User: The target is acyl-homoserine-lactone synthase from Alphaproteobacteria, an enzyme that makes quorum-sensing signals. What site does this 63-residue minibinder cover?

Target sequence: MQVHIIRAPVSGGASPLLEENFRLRHRIFVDLQGWSELRRPDGRDVDDFDNADATHILLTDGDELVGGSRITPLNRPNLLQTVFNGLVLGNLPADPSLGADWTRFYVRPDRREGRRRAPESAALFCAMMEYALSEGFTFITFVSSLSMVELGTSVGWRITPLGAPVLVDGKATVAAWIEVSEQALYNVRRATGMSQALIPASALRRGSVGVVTA

Starting binder: MSLEEMKEKAKEYLKIIEKIPGYEEYDVFSSEEYLEMLEELYEKYGPKAAKILLKLIEILSKR

The predicted pose of the binder on its target:
């Protein structure tokens, strides 16, 4: 499996892999999970946060896209502080410049097969923590199900809620943050068996990451 | 499950949470606030909503 770090283009169309990501997000979040407000006639899940501030962490197995997620710095417009602001009752643990919002996490349903720790989920968890450390973030926010909070805790991450859980479209949903640290990276690598770095060092350098443009 | 049973289970988990290093520095809610929320959810939205918060508290006790 290979991890791709793709910053959204500022002009033109998205790369082929990023286009596939938007179609797969629509299939998963809209068609399978019932987030009907995300439905688009073109069958692509693209929102206002798929912009130049976004970093997409995508996972391939051979030529197949098998999972992905999106990271947006919290000092930029983001889902947590707009769409999900009503879920946030507490303060962030630090200045927003030290945090990022982790959104649109998915693994292809045929890859999960009912497993909590599919290898694809493990890879995306490790890659997110590698990326967050390299960017100098100290915390990562997310909005998800309680089962995802439980999964994150089980890999040794310290996860702290930002509010009470609520029903969003019938699903128990909570805003929370993950502590970013070398210990958190060590913990998830140990828990998942993903002992080696997944993101090439060249892709982690600011201003020299592998960006695929249209 | 009754509200009182849920509160007793929550108290058990909260005792574990209170022993986690850094609990007061990082957690948004005190133990008293969690219990107040549990009761409020039960009364406003019924036992199903309260069970969701109880599950979150359980998860946090395993951090």
């Amino acid at each position: 499996m290979q991890v791709h770090i793709i910053r959204a283009p500022v002009s033109g169309g998205a790369s082929p892999l990023l286009e596939e990501n938007f179609r797969l997000r629509h299939r998963i979040f809209v068609d399978l999970q019932g987030w009907s407000e995300l439905r688009r006639p073109d069958g692509r899940d693209v929102d206002d946060f798929d912009n130049a501030d976004a970093t997409h962490i995508l996972l391939t197995d051979g030529d197949e896209l098998v999972g992905g997620s999106r990271i947006t710095p919290l000092n930029r417009p983001n889902l947590l502080q707009t769409v999900f602001n009503g879920l946030v009752l507490g303060n962030l643990p630090a200045d927003p410049s030290l945090g990022a919002d982790w959104t649109r996490f998915y693994v292809r349903p045929d890859r999960r097969e009912g497993r909590r720790r599919a290898p694809e989920s493990a890879a995306l968890f490790c890659a997110m923590m590698e990326y967050a450390l390299s960017e100098g973030f100290t915390f990562i926010t997310f909005v998800s199900s309680l089962s995802m909070v439980e999964l994150g805790t089980s890999v040794g991450w310290r996860i702290t809620p930002l509010g009470a859980p609520v029903l969003v479209d019938g699903k128990a949903t909570v805003a929370a943050w993950i502590e970013v640290s070398e210990q958190a990276l060590y913990n998830v690598r140990r828990a998942t068996g993903m002992s080696q770095a997944l993101i090439p060092a060249s892709a982690l350098r600011r201003g020299s990451v592998g960006v695929v443009t249209a | 499950m009754s509200l009182e049973e849920m509160k007793e289970k929550a108290k058990e988990y909260l005792k574990i949470i209170e022993k986690i290093p850094g609990y007061e520095e990082y957690d948004v809610f005190s133990s008293e606030e969690y219990l107040e929320m549990l009761e409020e959810l039960y009364e406003k939205y019924g036992p199903k909503a309260a069970k969701i918060l109880l599950k979150l508290i359980e998860i946090l006790s395993k951090r």

Expert: The site spans a target helix carrying Leu146, Val149, Glu150 and Thr153, strands and loops from Arg158 to Trp177, and a loop around Gly90. All structures and binding effects described here are computed predictions rather than measurements.

The binder's third helix lays Ile52, Leu53, Leu56, Ile59 and Leu60 across a largely nonpolar surface. Its Lys55 forms a salt bridge with target Glu150, and its terminal Arg63 hydrogen-bonds to the backbone of target Ile159. A binder loop adds packing through Tyr26, Val28 and Phe29.

User: What does I52A do to the starting binder?

Expert: I52A makes it far more likely to bind, by the model, and gives the new working design. In the binder's third helix, Ile52 lies against target Pro165, Leu167 and Ala172, whereas alanine reaches only Pro165. Elsewhere, binder Tyr26 gains contact with target Arg158, and binder Lys48 with target Leu167. A small, helix-friendly side chain may let the whole binder settle more comfortably.

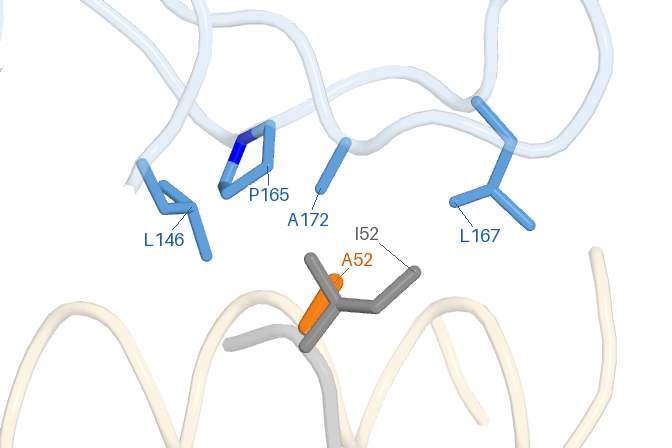
I52A is shown with the old side chain in gray, the new one in orange, and target Leu146, Pro165, Leu167 and Ala172 in blue. Dashes in these pictures mark polar contacts in a single prediction; the text counts only contacts that most of the models share.

User: How does F29I/M37L/I59E compare with that?

Expert: Predicted binding is far less likely, so the working design stays. The binder adopts a different pose. Its loop residue Phe29 had covered target Leu89, Gly90, Leu162 and Gly163, but Ile29 meets Leu146 instead. Position 37, in the second helix, moves from target Ala164 to Leu146 and Pro165. Binder Ile59 had rested on target Leu146, Val149 and Glu150, while Glu59 only grazes Leu167. An acid plausibly suits that greasy, partly acidic patch poorly, though this step cannot separate the three substitutions.

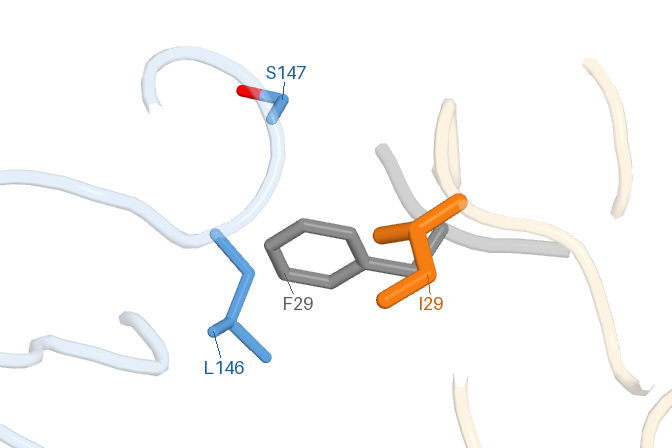
F29I is shown with target Leu146 and Ser147, the old binder laid onto the new pose.

User: What about G22P/F29K/K55D?

Expert: This variant is far less likely to bind, by the model, and is set aside. It has no reliable placement, so only the old contacts are informative: binder Gly22 brushes target Arg158, Phe29 covers the target's leucine and glycine patch, and Lys55 leans on target Leu146. Proline restricts a loop, lysine brings charge to a nonpolar contact, and aspartate reverses a charge. Any of these could contribute.

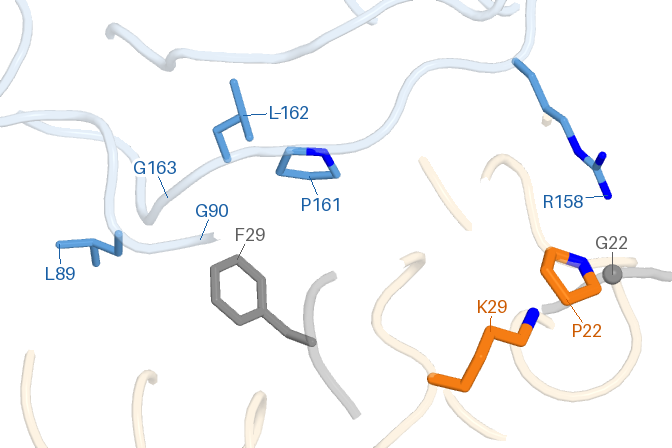
F29K and G22P are laid onto the earlier pose beside target Leu89, Gly90, Arg158, Pro161, Leu162 and Gly163.

User: What happens with Y26F?

Expert: The modelled likelihood of binding is about the same, and the working design keeps Tyr26. Either ring in this binder loop lies against target Arg158 and Trp177, and Phe26 also makes a backbone hydrogen bond to target Thr160. The tyrosine hydroxyl appears dispensable.

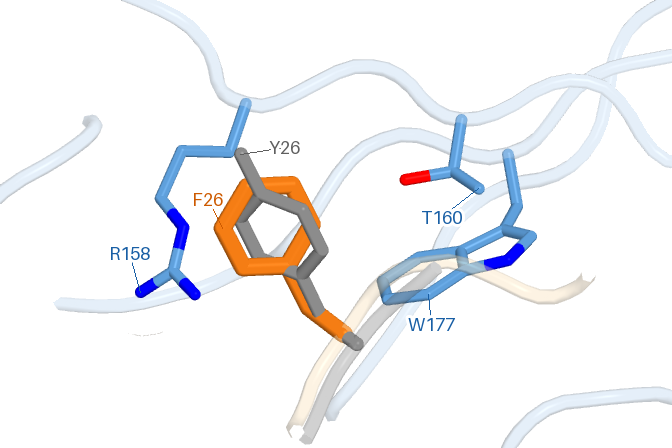
Y26F is shown with target Arg158, Thr160 and Trp177.

User: And A49H?

Expert: A49H leaves the design about as likely to bind in the model, so it is not adopted here. Ala49, in the binder's third helix, hardly reaches target Leu167, while the larger histidine rests on Val166 and Leu167. There is evidently room for a ring, but the extra contact brings no clear gain.

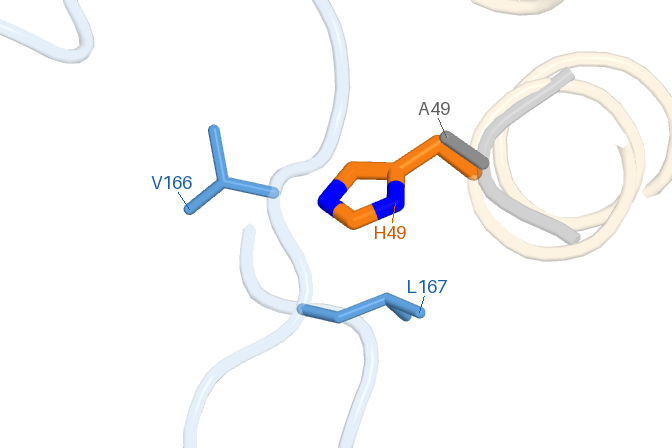
A49H is shown beside target Val166 and Leu167.

User: How does Y26V/Y34E/K55A fare?

Expert: The model rates it far less likely to bind, and it is dropped. No dependable pose emerges. The binder gives up the Tyr26 ring against target Arg158 and Trp177, the light touch of second-helix Tyr34 on target Pro161, and the long Lys55 chain against target Leu146. Lost packing surface is a reasonable explanation, with no single substitution established as the cause.

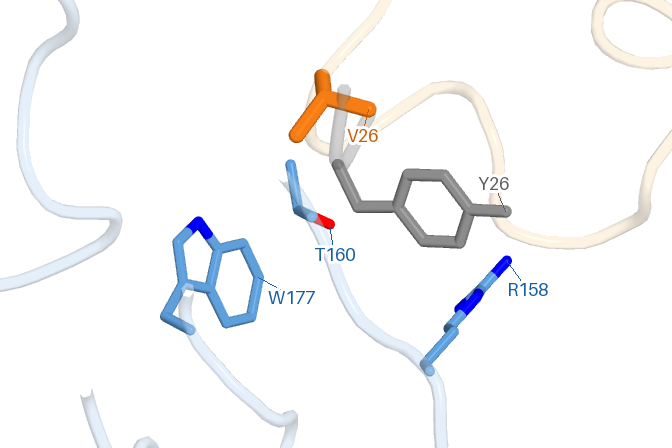
Y26V is laid onto the earlier pose with target Arg158, Thr160 and Trp177.

User: What does D27L do?

Expert: Binding becomes less likely, by the model, so Asp27 stays. Both side chains in this binder loop only skim target Thr160, so the local contact does not explain the result. Farther away, binder Tyr26 loses target Trp177. Binder Arg63 loses its contact with target Thr153 and its hydrogen bond to Ile159, and comes near the like charge of target Arg158. Those indirect changes may account for the decline.

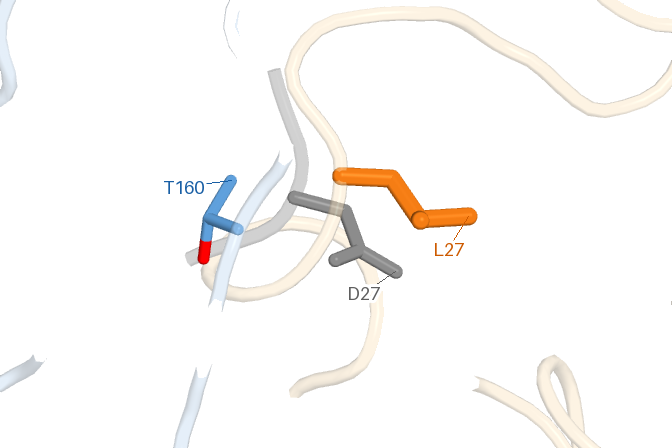
D27L is shown next to target Thr160.

User: What about K62R?

Expert: The predicted chance of binding is essentially unchanged, and Lys62 is retained. Near the end of the binder's third helix, lysine has only marginal contact with target Thr153, whereas arginine forms a salt bridge with target Glu150. Surface charge pairs often gain little because they compete with water, which may apply here.

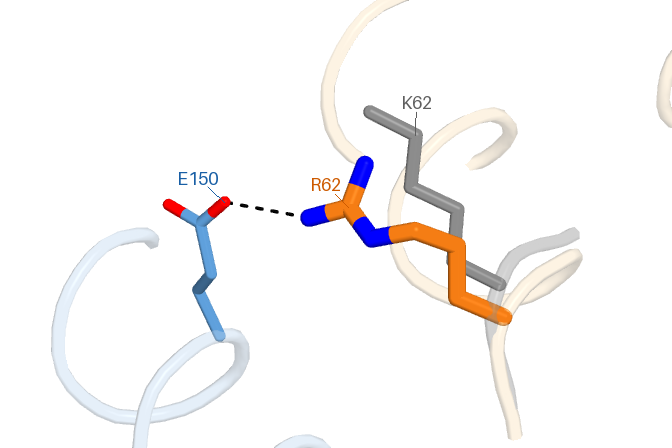
K62R is shown with target Glu150.

User: And K55D by itself?

Expert: With K55D the binder is far less likely to bind, by the model, so Lys55 remains. Lysine reaches from the third helix to lie on target Leu146, which the short aspartate scarcely meets. Binder Lys48 also loses target Leu167. The cost probably combines lost packing with a negative charge near target Glu150. This substitution could have been enough to sink the earlier triple containing it, although that does not clear its partners.

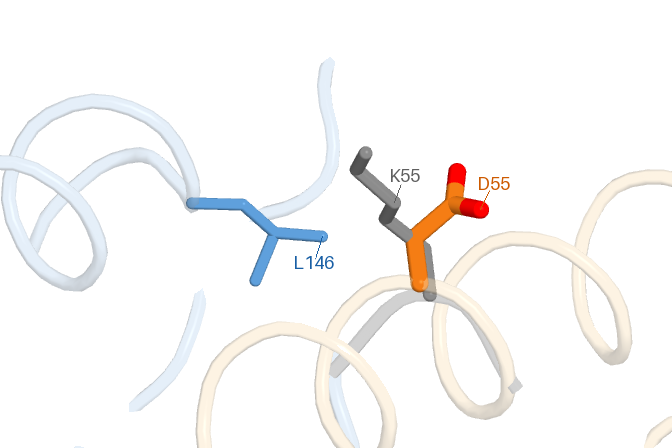
K55D is shown beside target Leu146.

User: What comes of F29L/A52F/I59A?

Expert: It comes out far less likely to bind in the prediction and is not kept. The model cannot place it with confidence. Leucine replaces the binder's ring on the leucine and glycine patch, alanine shortens the side chain facing target Leu146, Val149 and Glu150, and phenylalanine adds bulk beside target Pro165. Crowding at binder position 52 would agree with the I52A result, but this step does not isolate it.

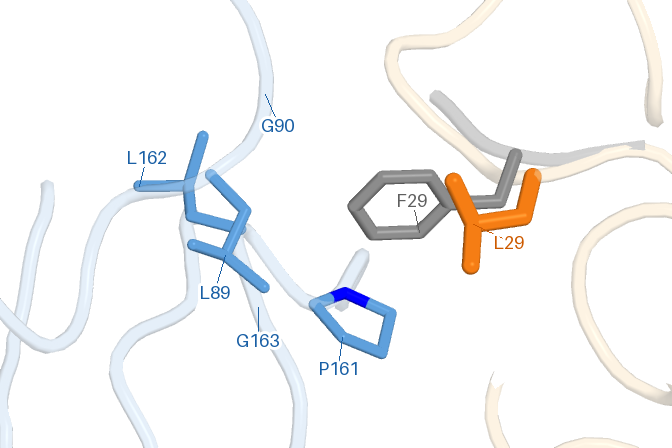
F29L is laid onto the earlier pose with target Leu89, Gly90, Pro161, Leu162 and Gly163.

User: How about D27N/V28N/F29L?

Expert: These loop substitutions make modelled binding less likely, and the working design stands. Binder position 27 loses its faint contact with target Thr160. Position 28 trades valine's packing against target Gly90 and Thr160 for a hydrogen bond to the Pro161 backbone. Leu29 holds none of phenylalanine's contacts steadily, and binder Lys48 leaves target Leu167. Losing the flat ring, which suits the exposed backbone of glycines, may outweigh the new bond.

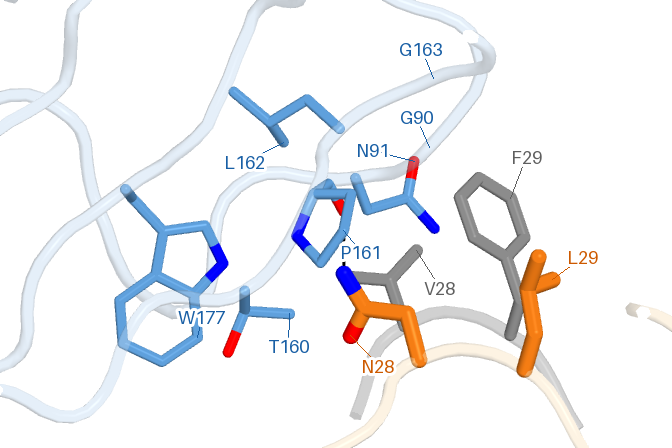
V28N and F29L are shown with target Gly90, Asn91, Thr160, Pro161, Leu162 and Gly163.

User: What does Y26F/Y45K/A49H give?

Expert: This combination is more likely to bind, by the model, and becomes the working design. Binder Phe26 keeps tyrosine's contacts with target Arg158 and Trp177, and His49 rests on target Leu167, which alanine only brushed. Position 45, in the second helix, has no stable target contact before or after. Binder Pro21 loses its backbone hydrogen bond to target Arg158, and Lys48 its packing on target Leu167.

The contacts do not explain the gain. Since Y26F and A49H were each neutral alone, either Y45K or the combination may be responsible.

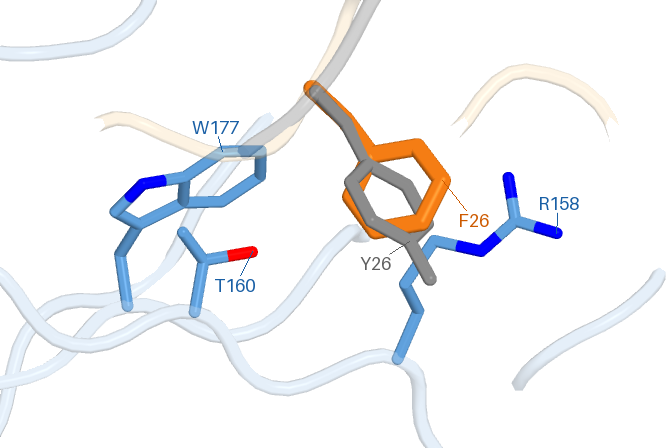
Y26F is shown among target Arg158, Thr160 and Trp177.

User: What about V28N alone on that design?

Expert: V28N makes predicted binding more likely and is carried forward. Binder Val28 lay against target Gly90 and Thr160. Asparagine keeps the Gly90 contact and hydrogen-bonds to the backbones of target Asn91 and Pro161. Its amide seems to link two stretches of the target in a way valine cannot. The earlier loop triple therefore probably suffered from its other substitutions, although the background differed.

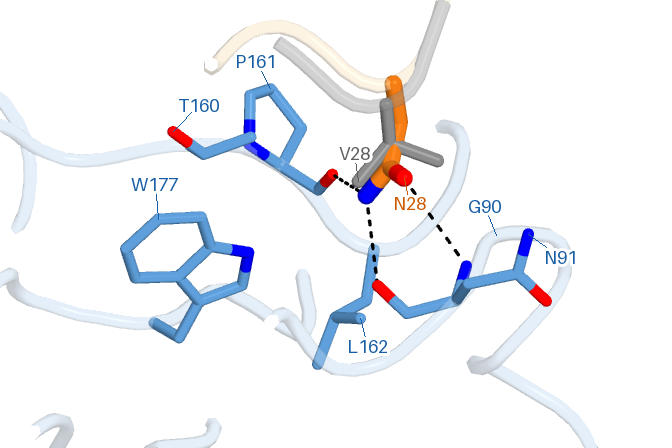
V28N is shown with target Gly90, Asn91, Thr160, Pro161, Leu162 and Trp177.

User: How does N28G/H49R/R63G do?

Expert: By the model, binding is far less likely, and the variant is discarded. It yields no trustworthy pose. Glycines remove the binder's Asn28 amide and its Arg63 side chain, which lay on target Thr153 and bonded to the Ile159 backbone. Arginine replaces the histidine against target Leu167. Losing hydrogen bonds at two separate places could be costly, but the individual effects are unresolved.

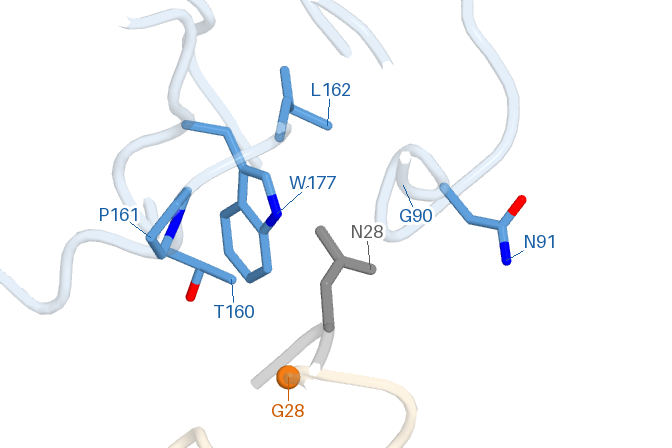
N28G is laid onto the earlier pose near target Gly90, Asn91, Thr160 and Pro161.

User: And K48N?

Expert: The design is about equally likely to bind in the model, so Lys48 stays. In the working design this third-helix lysine again lies on target Leu167, which the shorter asparagine only grazes. That contact appears to matter little.

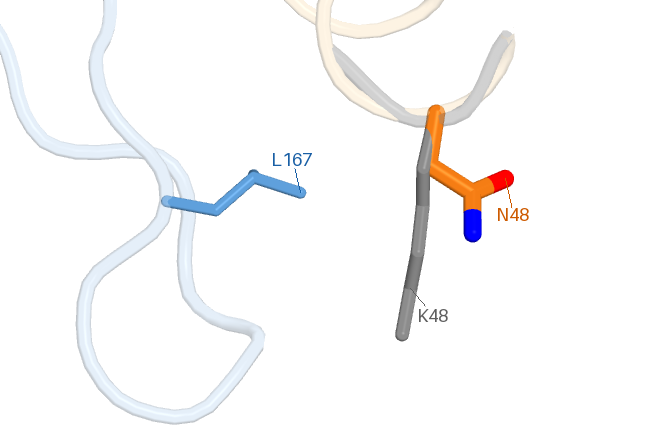
K48N is shown beside target Leu167.

User: What does D27V do?

Expert: It makes no appreciable difference to the computed likelihood of binding and is not adopted. Binder Asp27 lightly touches target Thr160 and Pro161, and valine just skims Thr160. The acid thus seems unnecessary, and the D27L decline may reflect leucine's shape or the earlier background.

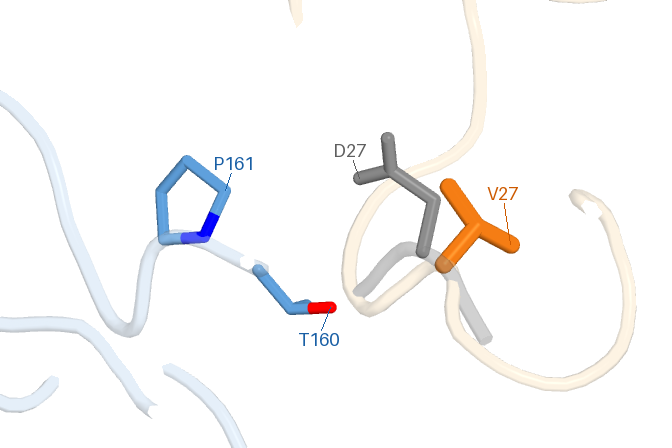
D27V is shown with target Thr160 and Pro161.

User: Which design is best overall?

Expert: The best carries Y26F/V28N/Y45K/A49H/I52A. By the model, it is far more likely to bind than the starting binder, and its interface is predicted with confidence.

Final binder: MSLEEMKEKAKEYLKIIEKIPGYEEFDNFSSEEYLEMLEELYEKKGPKHAKALLKLIEILSKR

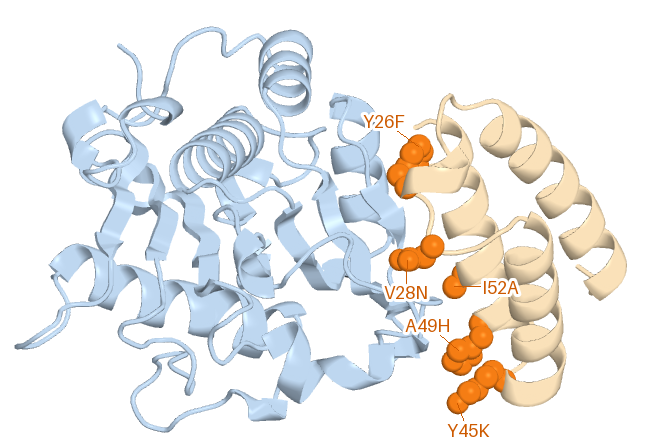
The final complex shows the target in pale blue and the binder in pale orange, with side chains that differ from the start as orange spheres.

User: What does this target want from a binder?

Expert: The predictions favor a nonpolar helix face, with binder Leu53, Leu56, Ile59 and Leu60 covering target Leu146, Val149, Pro161 and Pro165. Single substitutions give the clearest preferences: a small alanine at binder position 52, a long, positive lysine at 55, and an asparagine at 28 that bonds to the target backbone. Aromatic rings at 26 and 29 and arginine at 63 also look favored, though that evidence comes from contacts and combined substitutions. Positions 48, 49 and 62 tolerate the single changes tried.

The predictions disfavor aspartate at 55, bulk at 52 and leucine at 27, and, less certainly, replacing Phe29 or Ile59. They reward side chains that fit their patch of the target, and an extra contact alone is often not enough.